Scientist: The starting design is a 67-residue minibinder against a LuxR family transcriptional regulator from Sphingomonas.

The target sequence is: MRIVEQGTIDLLIIDVCMSEGGGLHVLRTMRAGGNRLPVIFLTVGLKPVETMEAVNLGVNGIVLKHSDPENLLTCIEAVTRGDTWIDPTILESALRRSLTAHTVPVLPKYNLTRRQEEIVRLVGEGLRNREIGQRCGLTEGTIKLHLHRIYSTLGIQSRAQLIMMLAAESL

The binder starts as: MRDFELSPRRRGGMYVLFAGLSFPDFSPRRERRFLRRLRRVVRRAARRRFGRSAHARIAFADAAAAR

Structure prediction before any mutation:
């Protein structure tokens, strides 16, 4: 059995722990062929380096099998709305491995303001909007507006894409 | 593999495919309950995208079929 018709599927959910190369191989192959179908990984675990590859390939969701079953439902809801949803523990681990010291300039080739760089750095440290607001002396809602403008400036649409960009720049 | 009725995308519907999925940690009862909730979520997404009468389809396939 295989996927036989292009454009007949609106969402693909892959169990990464499959024996034949796993979900990462499927995602790699799809993206290499230009297929942008939304993909969610459902997995028992993912190493930081594998998470970074998945994000760089444009995965739309990552859900842990052993977590609350509600997480998969939440992820599907988000991804079908065009958002990205990645299990916070997986995302935090991958990002922590990608960033070194916060004294390193973030995204230096982009023309971000100092306030924008500060917010981006705090996102890279794994802080949520409320926590970023506490650090910056701003409300959570104000941080959300700043992030929206930051995403526009960077040509991206989501927090996960921002994290992907930060990971790529840290090489 | 339950690869049915994929013609015309069932105009006004959403098709979700699970490839290589297993639920080794679920009892049969827990799995049935989860699948009912999953169906509800996918229907809600389909209605949001394609309107009130939209249908939702969920299929399961081997990992090889996803290639």
């Amino acid at each position: 059995m295989r996927i036989v018709e292009q454009g007949t599927i609106d969402l693909l959910i892959i169990d990464v722990c499959m024996s034949e190369g796993g979900g990462l191989h499927v995602l790699r192959t799809m993206r290499a062929g230009g297929n942008r179908l939304p993909v969610i990984f459902l997995t028992v675990g993912l190493k930081p380096v594998e998470t970074m590859e998945a994000v760089n390939l444009g995965v739309n969701g990552i859900v842990l099998k052993h977590s609350d079953p509600e997480n998969l439902l939440t992820c599907i809801e988000a991804v079908t709305r065009g958002d990205t949803w990645i299990d916070p523990t997986i995302l935090e681990s991958a990002l922590r491995r990608s960033l070194t010291a916060h004294t390193v300039p973030v995204l230096p080739k982009y023309n971000l303001t100092r306030r924008q760089e500060e917010i981006v750095r705090l996102v890279g440290e794994g802080l949520r909007n409320r926590e970023i607001g506490q650090r910056c002396g701003l409300t959570e809602g104000t941080i959300k507006l700043h992030l929206h403008r930051i995403y526009s400036t960077l040509g991206i649409q989501s927090r996960a894409q921002l994290i992907m960009m930060l990971a790529a720049e840290s090489l | 593999m339950r690869d049915f009725e994929l013609s015309p995308r069932r105009r006004g519907g959403m098709y979700v495919l699970f490839a290589g999925l297993s639920f080794p940690d679920f009892s049969p009862r827990r799995e049935r309950r989860f699948l009912r909730r999953l169906r509800r979520v996918v229907r809600r997404a389909a209605r949001r995208r394609f309107g009130r009468s939209a249908h939702a389809r969920i299929a399961f396939a081997d990992a090889a079929a996803a290639r």

How does it sit?

Colleague: Nothing here is measured; every structure and effect comes from structure prediction. The binder's strand, from Met14 to Ala19, pairs through backbone hydrogen bonds with the target's stretch from Asp10 to Asp15. A binder helix lays Phe34, Leu38 and Val41 against a hydrophobic patch around the target's Leu73, while its arginines form salt bridges with the target's Glu70 and Glu77. The binder's tail reaches the target's Met1, Met18 and Glu20.

Scientist: The first trial is Ala45Tyr, in the binder's helix. What happens?

Colleague: Computed binding stays about level. Alanine contacts the target's Thr80, whereas tyrosine hydrogen-bonds to it and also reaches Leu73, Ile76 and Glu77. But the pose shifts, the binder's Phe34 leaves the target's Leu72 and Leu73, and the salt bridge to Glu70 breaks. Gains and losses may cancel, and the starting design remains the baseline.

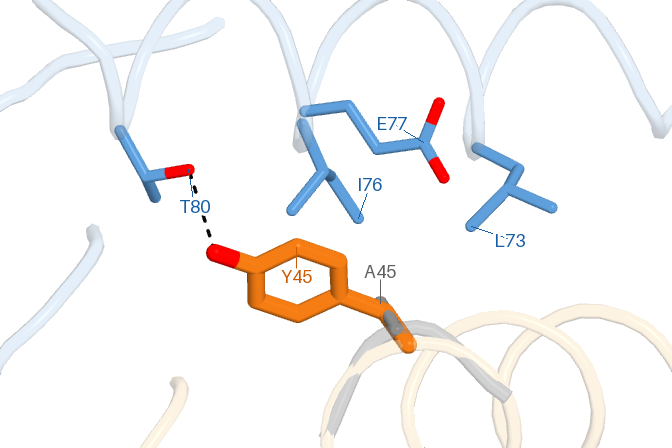
Ala45Tyr beside the target's Leu73, Ile76, Glu77 and Thr80, with the old side chain gray, the new one orange and target residues blue. These views use one predicted model apiece and draw its polar contacts as dashes; the text follows the consensus of the predictions, so the two can differ.

Scientist: What about Arg30Glu, in the same helix?

Colleague: The predicted effect is neutral. Arginine only grazes the target's Pro69, and glutamate makes no lasting contact, so the charge reversal probably falls too far out to matter. It isn't kept.

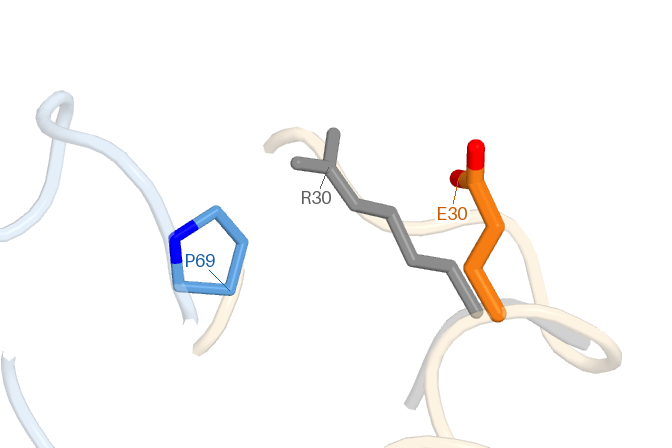
Arg30Glu near the target's Pro69.

Scientist: And Val16Met, in the binder's strand?

Colleague: Computed binding goes down. Valine rests against the target's Leu11, and methionine keeps that contact while extending to Ile76. The extra reach doesn't pay, perhaps because a long, flexible chain fits less neatly than valine, whose branched shape suits a strand. Valine stays.

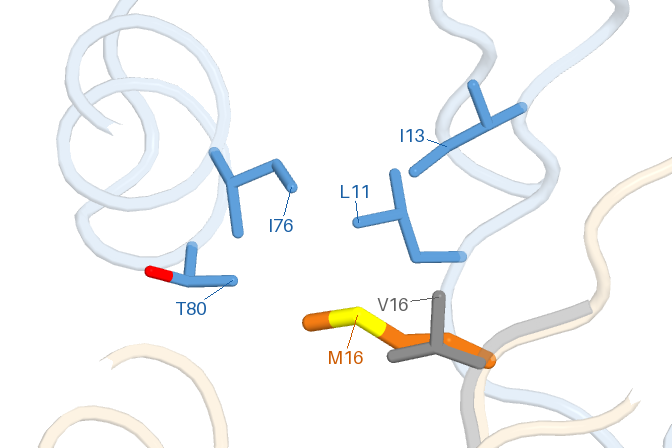
Val16Met with the target's Leu11, Ile13, Ile76 and Thr80.

Scientist: How does Phe18Asp fare, further along that strand?

Colleague: The predicted effect is strongly negative. Phenylalanine lies against the target's Ile13, but with aspartate the binder has no reliably predicted placement, so I can't describe new contacts. Replacing a hydrophobic ring with a charge probably removes packing and makes the site costly to bury. The baseline keeps phenylalanine.

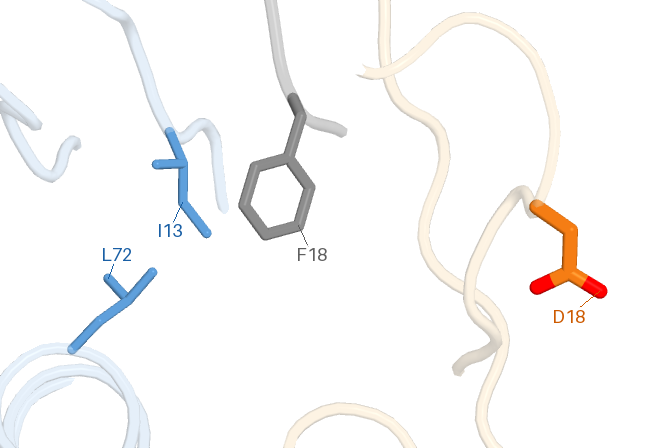
Phe18Asp beside the target's Ile13 and Leu72, with the variant laid onto the earlier design's pose.

Scientist: What does Ala66Leu do in the binder's tail?

Colleague: Computed binding goes up. Alanine just brushes the target's Arg2 and Ile3. Leucine settles against the target's Ile14 and Val26, and its backbone hydrogen-bonds to that of the target's Met1. The larger hydrophobic side chain seems to anchor the tail on nonpolar surface that alanine can't reach. This becomes the baseline.

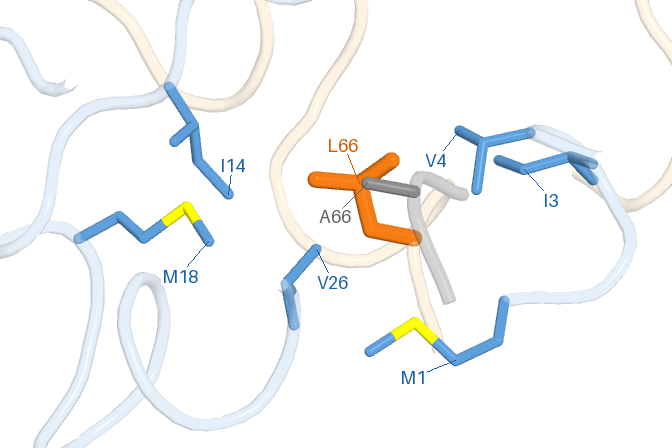
Ala66Leu among the target's Met1, Ile3, Val4, Ile14, Met18 and Val26.

Scientist: With Leu66 in place, what about Arg52Ala, in a binder loop?

Colleague: The predicted effect is negligible. Neither residue holds a contact with the target, so there is little at the interface to lose or gain. The baseline stands.

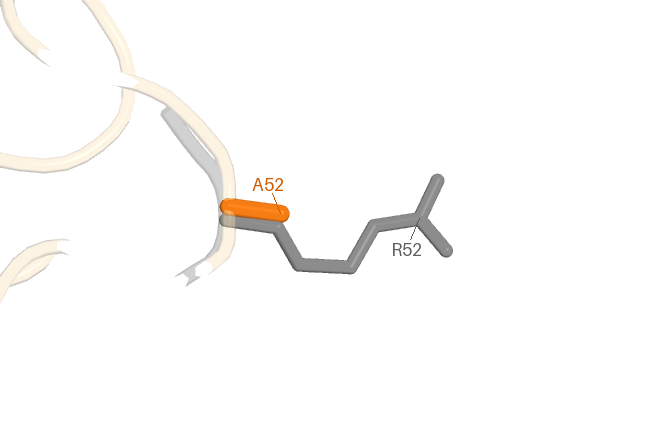
Arg52Ala, with no target residue close enough to draw.

Scientist: And Arg37Met, in the binder's helix?

Colleague: Computed binding goes up sharply. Arginine forms a salt bridge with the target's Glu70 and leans on Leu73; methionine sits against Pro69 instead, and the pose shifts. The binder's Tyr15 now reaches the target's Thr8, Val16 reaches Ile13, and Ser22 gains a backbone hydrogen bond to Lys65. In exchange, the binder's Met14, Leu21 and Phe34 leave the target's Thr80, Leu42 and Pro69, respectively.

Scientist: Why would giving up a salt bridge help?

Colleague: An exposed salt bridge competes with water and is often worth little. My inference is that a long, nonpolar side chain lets the helix settle better, though the benefit may be spread across the new pose. Met37 joins Leu66 in the baseline.

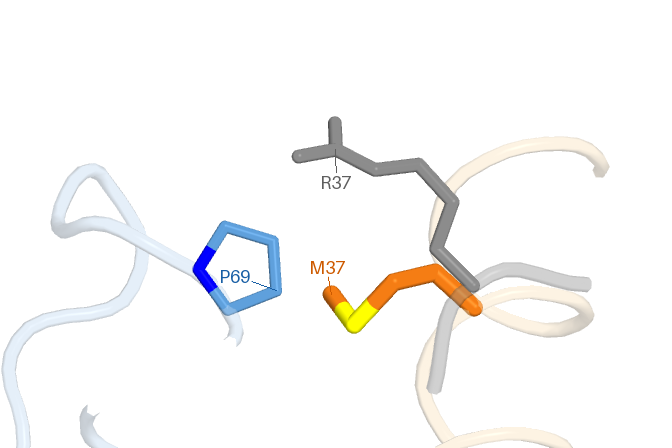
Arg37Met at the target's Pro69, with the old binder laid onto the new pose.

Scientist: What comes of Leu17Tyr, in the binder's strand?

Colleague: The predicted effect is negative. Both residues contact the target's Ile9 and Leu12 and keep the backbone hydrogen bonds to Leu11 and Ile13, so the contacts don't explain the drop. A rigid ring with a polar tip may suit this aliphatic spot less well. Leucine stays.

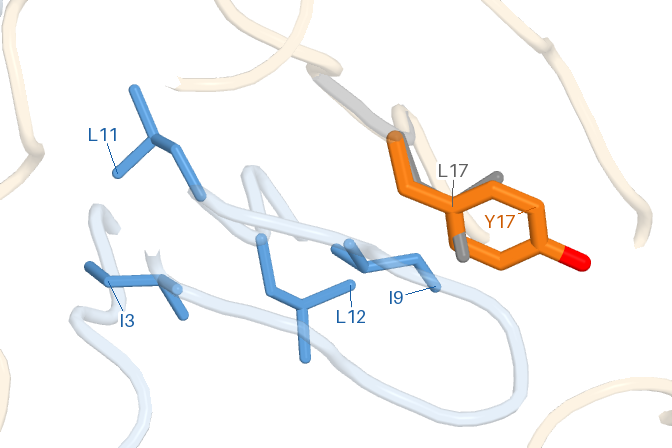
Leu17Tyr with the target's Ile3, Ile9, Leu11 and Leu12.

Scientist: And Met14Leu, at the beginning of the strand?

Colleague: There is no real change in computed binding. Leucine lies against the target's Asp10 as methionine does, although the binder's Leu38 loses touch with the target's Leu42. A similarly sized hydrophobic residue seems an adequate substitute, but the baseline keeps methionine.

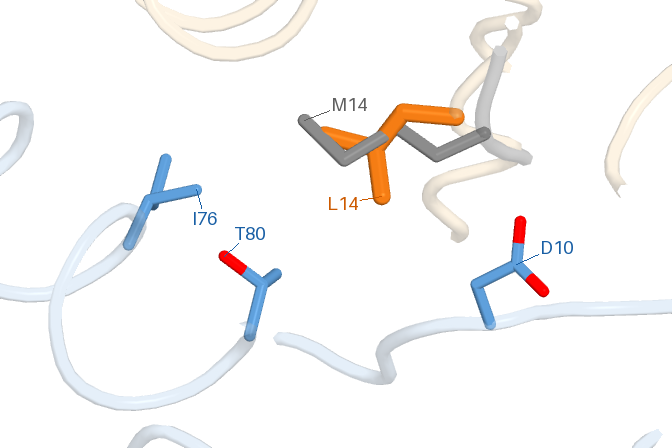
Met14Leu near the target's Asp10, Ile76 and Thr80.

Scientist: Does Ala64Ser, in the binder's tail, make a difference?

Colleague: Computed binding holds steady. Neither alanine nor serine engages the target consistently, and the added hydroxyl finds no lasting partner there. The mutation isn't carried forward.

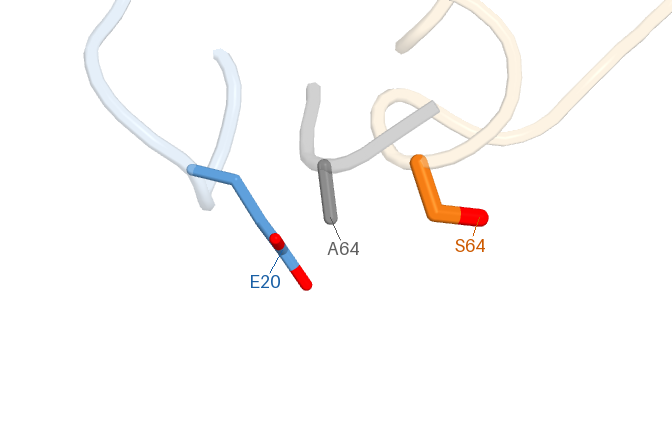
Ala64Ser near the target's Glu20.

Scientist: What about Ser22Asn, in the loop after the binder's strand?

Colleague: Its predicted effect is neutral. Serine has a backbone hydrogen bond to the target's Lys65; asparagine keeps it and adds one to Asp15, while the binder's Phe34 picks up the target's Leu42. The new bond may merely replace one to water. Serine remains.

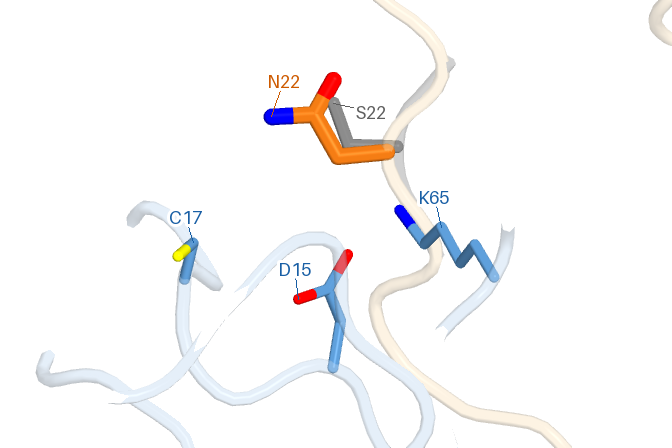
Ser22Asn with the target's Asp15, Cys17 and Lys65.

Scientist: Back at the binder's position 14, how does Met14Gln do?

Colleague: Computed binding goes down steeply. Glutamine still contacts the target's Asp10, but the pose shifts. The binder's Phe34 and Leu38 come away from the target's Lys65 and Leu42, and the binder's Arg49 loses its hydrogen bond to Thr80. Since leucine is tolerated and glutamine isn't, the position appears to need hydrophobic character, perhaps to keep strand and helix seated together. The baseline is unchanged.

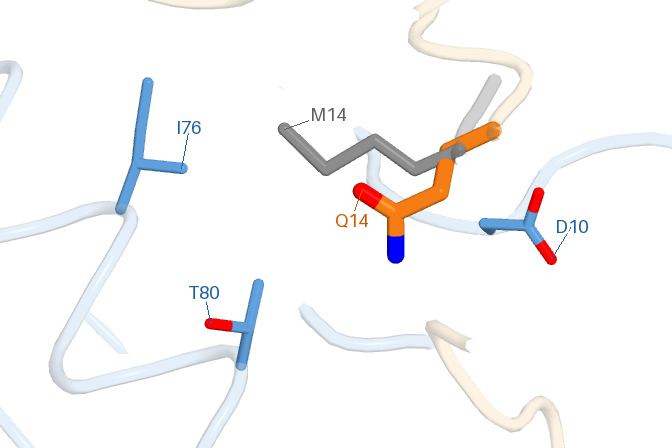
Met14Gln near the target's Asp10, Ile76 and Thr80.

Scientist: And Arg44Lys, in the binder's helix?

Colleague: The prediction shows essentially no effect. In the baseline pose, arginine forms a salt bridge with the target's Glu70 and rests on Leu73, and lysine does both. Either seems able to supply a positive charge on a long, nonpolar stem. Arginine is retained.

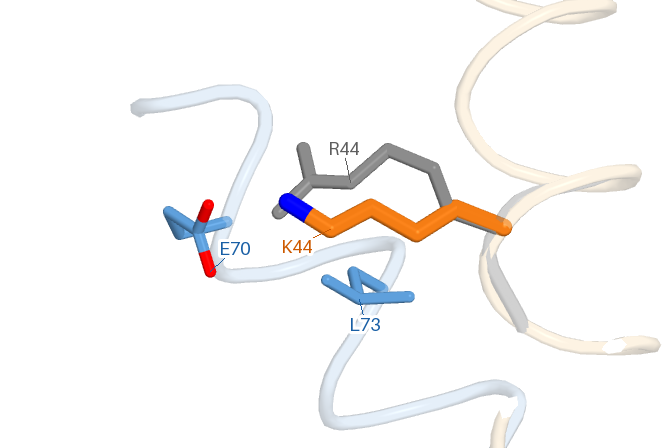
Arg44Lys with the target's Glu70 and Leu73.

Scientist: What happens with Met37Gly, also in that helix?

Colleague: The predicted effect is large and negative. Methionine's contact with the target's Pro69 disappears, and glycine only skims Leu73. The pose shifts: the binder's Phe34, Leu38 and Val41 lose the target's Lys65, Leu42 and Leu72, respectively. Val41 finds the target's Ile76, and the binder's Met14 and Leu21 regain their starting partners, evidently without compensating. So the earlier gain probably owes something to methionine itself, beyond the removal of arginine, though glycine may also weaken the helix. Met37 stays.

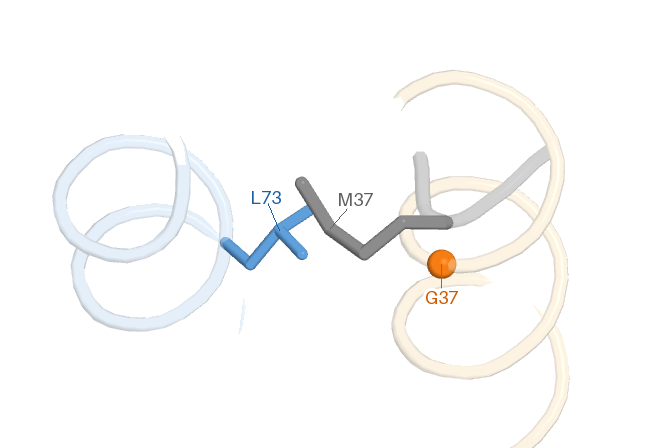
Met37Gly near the target's Leu73, with the old binder laid onto the new pose.

Scientist: How about Arg2Ile, near the binder's N-terminus?

Colleague: Computed binding hardly moves. Neither residue makes a persistent contact with the target, so the added hydrophobic surface has no evident partner. The baseline stands.

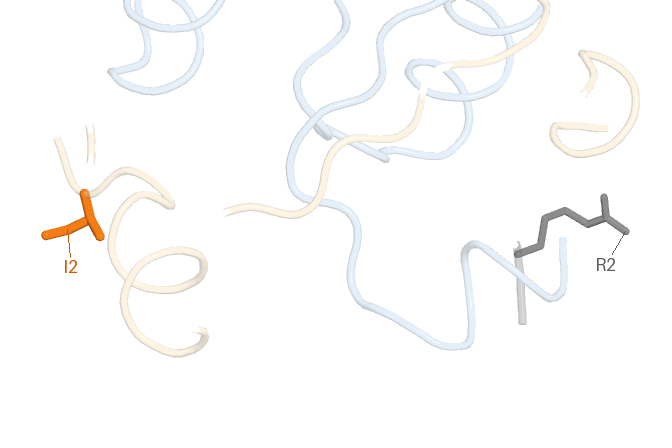
Arg2Ile, with no target residue close enough to draw.

Scientist: And Glu5Ile, in the same binder loop?

Colleague: The predicted effect is about nil. Glutamate has no stable contact, and isoleucine only brushes the target's Asp10. The binder's Met14 also gains contact with the target's Ile76, but these additions seem too marginal to matter. The mutation is left out.

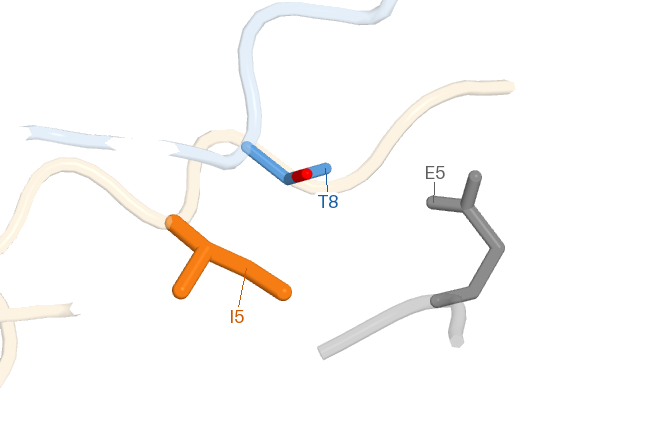
Glu5Ile near the target's Thr8.

Scientist: Returning to the binder's helix, what does Ala45Gly do?

Colleague: Computed binding goes down. In this pose alanine's methyl group nestles against the target's Ile76, whereas glycine makes only glancing contact with Leu73 and Ile76. Lost packing and a floppier helix could both contribute. Tyrosine is tolerated in the starting design, so having a side chain may matter more than its exact size. Alanine stays.

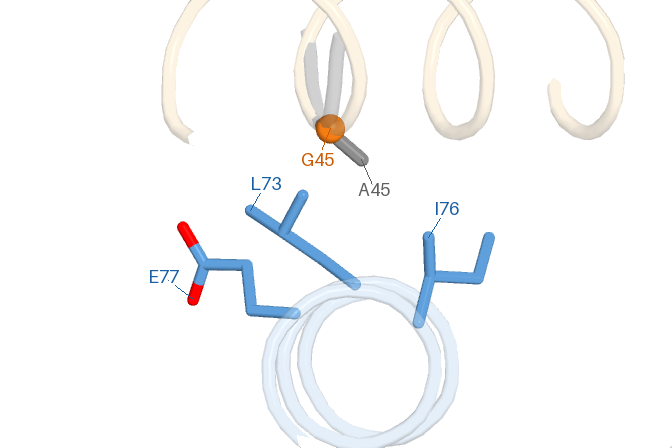
Ala45Gly with the target's Leu73, Ile76 and Glu77.

Scientist: And Val16Phe, in the binder's strand?

Colleague: The predicted effect is heavily negative. Valine fits against the target's Leu11 and Ile13; phenylalanine keeps Leu11 but trades Ile13 for Thr80, and the pose shifts. The binder's Met37 leaves the target's Pro69, and Leu38 leaves Leu42. The binder's Phe34 moves from Lys65 to Pro69 and Leu72, while its Phe23 takes up Leu42. Taken with the methionine result, this suggests a tight space where bulk disturbs the fit. Valine stays.

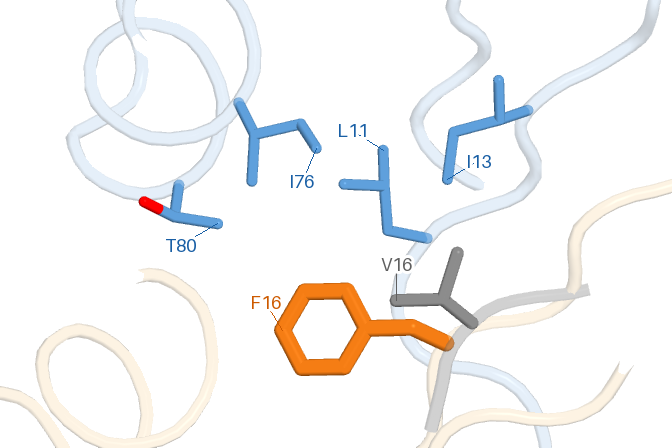
Val16Phe with the target's Leu11, Ile13, Ile76 and Thr80.

Scientist: Which design comes out best overall?

Colleague: The one carrying Arg37Met and Ala66Leu. Its computed binding is far above that of the start, and its interface is predicted with confidence.

Its sequence is: MRDFELSPRRRGGMYVLFAGLSFPDFSPRRERRFLRMLRRVVRRAARRRFGRSAHARIAFADAAALR

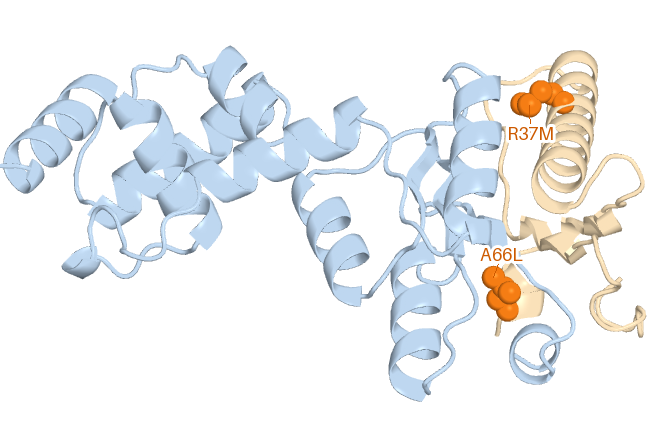
The whole final complex, with the target pale blue, the binder pale orange and the side chains that differ from the start as orange spheres.

Scientist: So what does this target want from a binder?

Colleague: The predictions favor a strand paired with the target's Asp10 to Asp15 stretch and carrying well-fitted hydrophobic side chains. On the binder, that means methionine or leucine at 14, compact valine at 16, leucine at 17 and phenylalanine at 18.

In the binder's helix, they favor methionine at 37 against the target's Pro69, and a side chain at 45, where alanine is enough to meet Ile76. Arginine or lysine at 44 serves the target's Glu70. The binder's Phe34, Leu38, Val41, Arg48 and Arg49 also line the interface, though no trial tests them. In the tail, leucine at 66 is favored, finally resting on the target's Met1, Met18 and Val26.

The predictions argue against glutamine at the binder's position 14, aspartate at 18, larger residues at 16, tyrosine at 17, and glycine at 37 or 45. The mutations at positions with little target contact offer no predicted gain, apart from Ala66Leu, which reaches nonpolar surface, and extra contacts alone are no guarantee of one.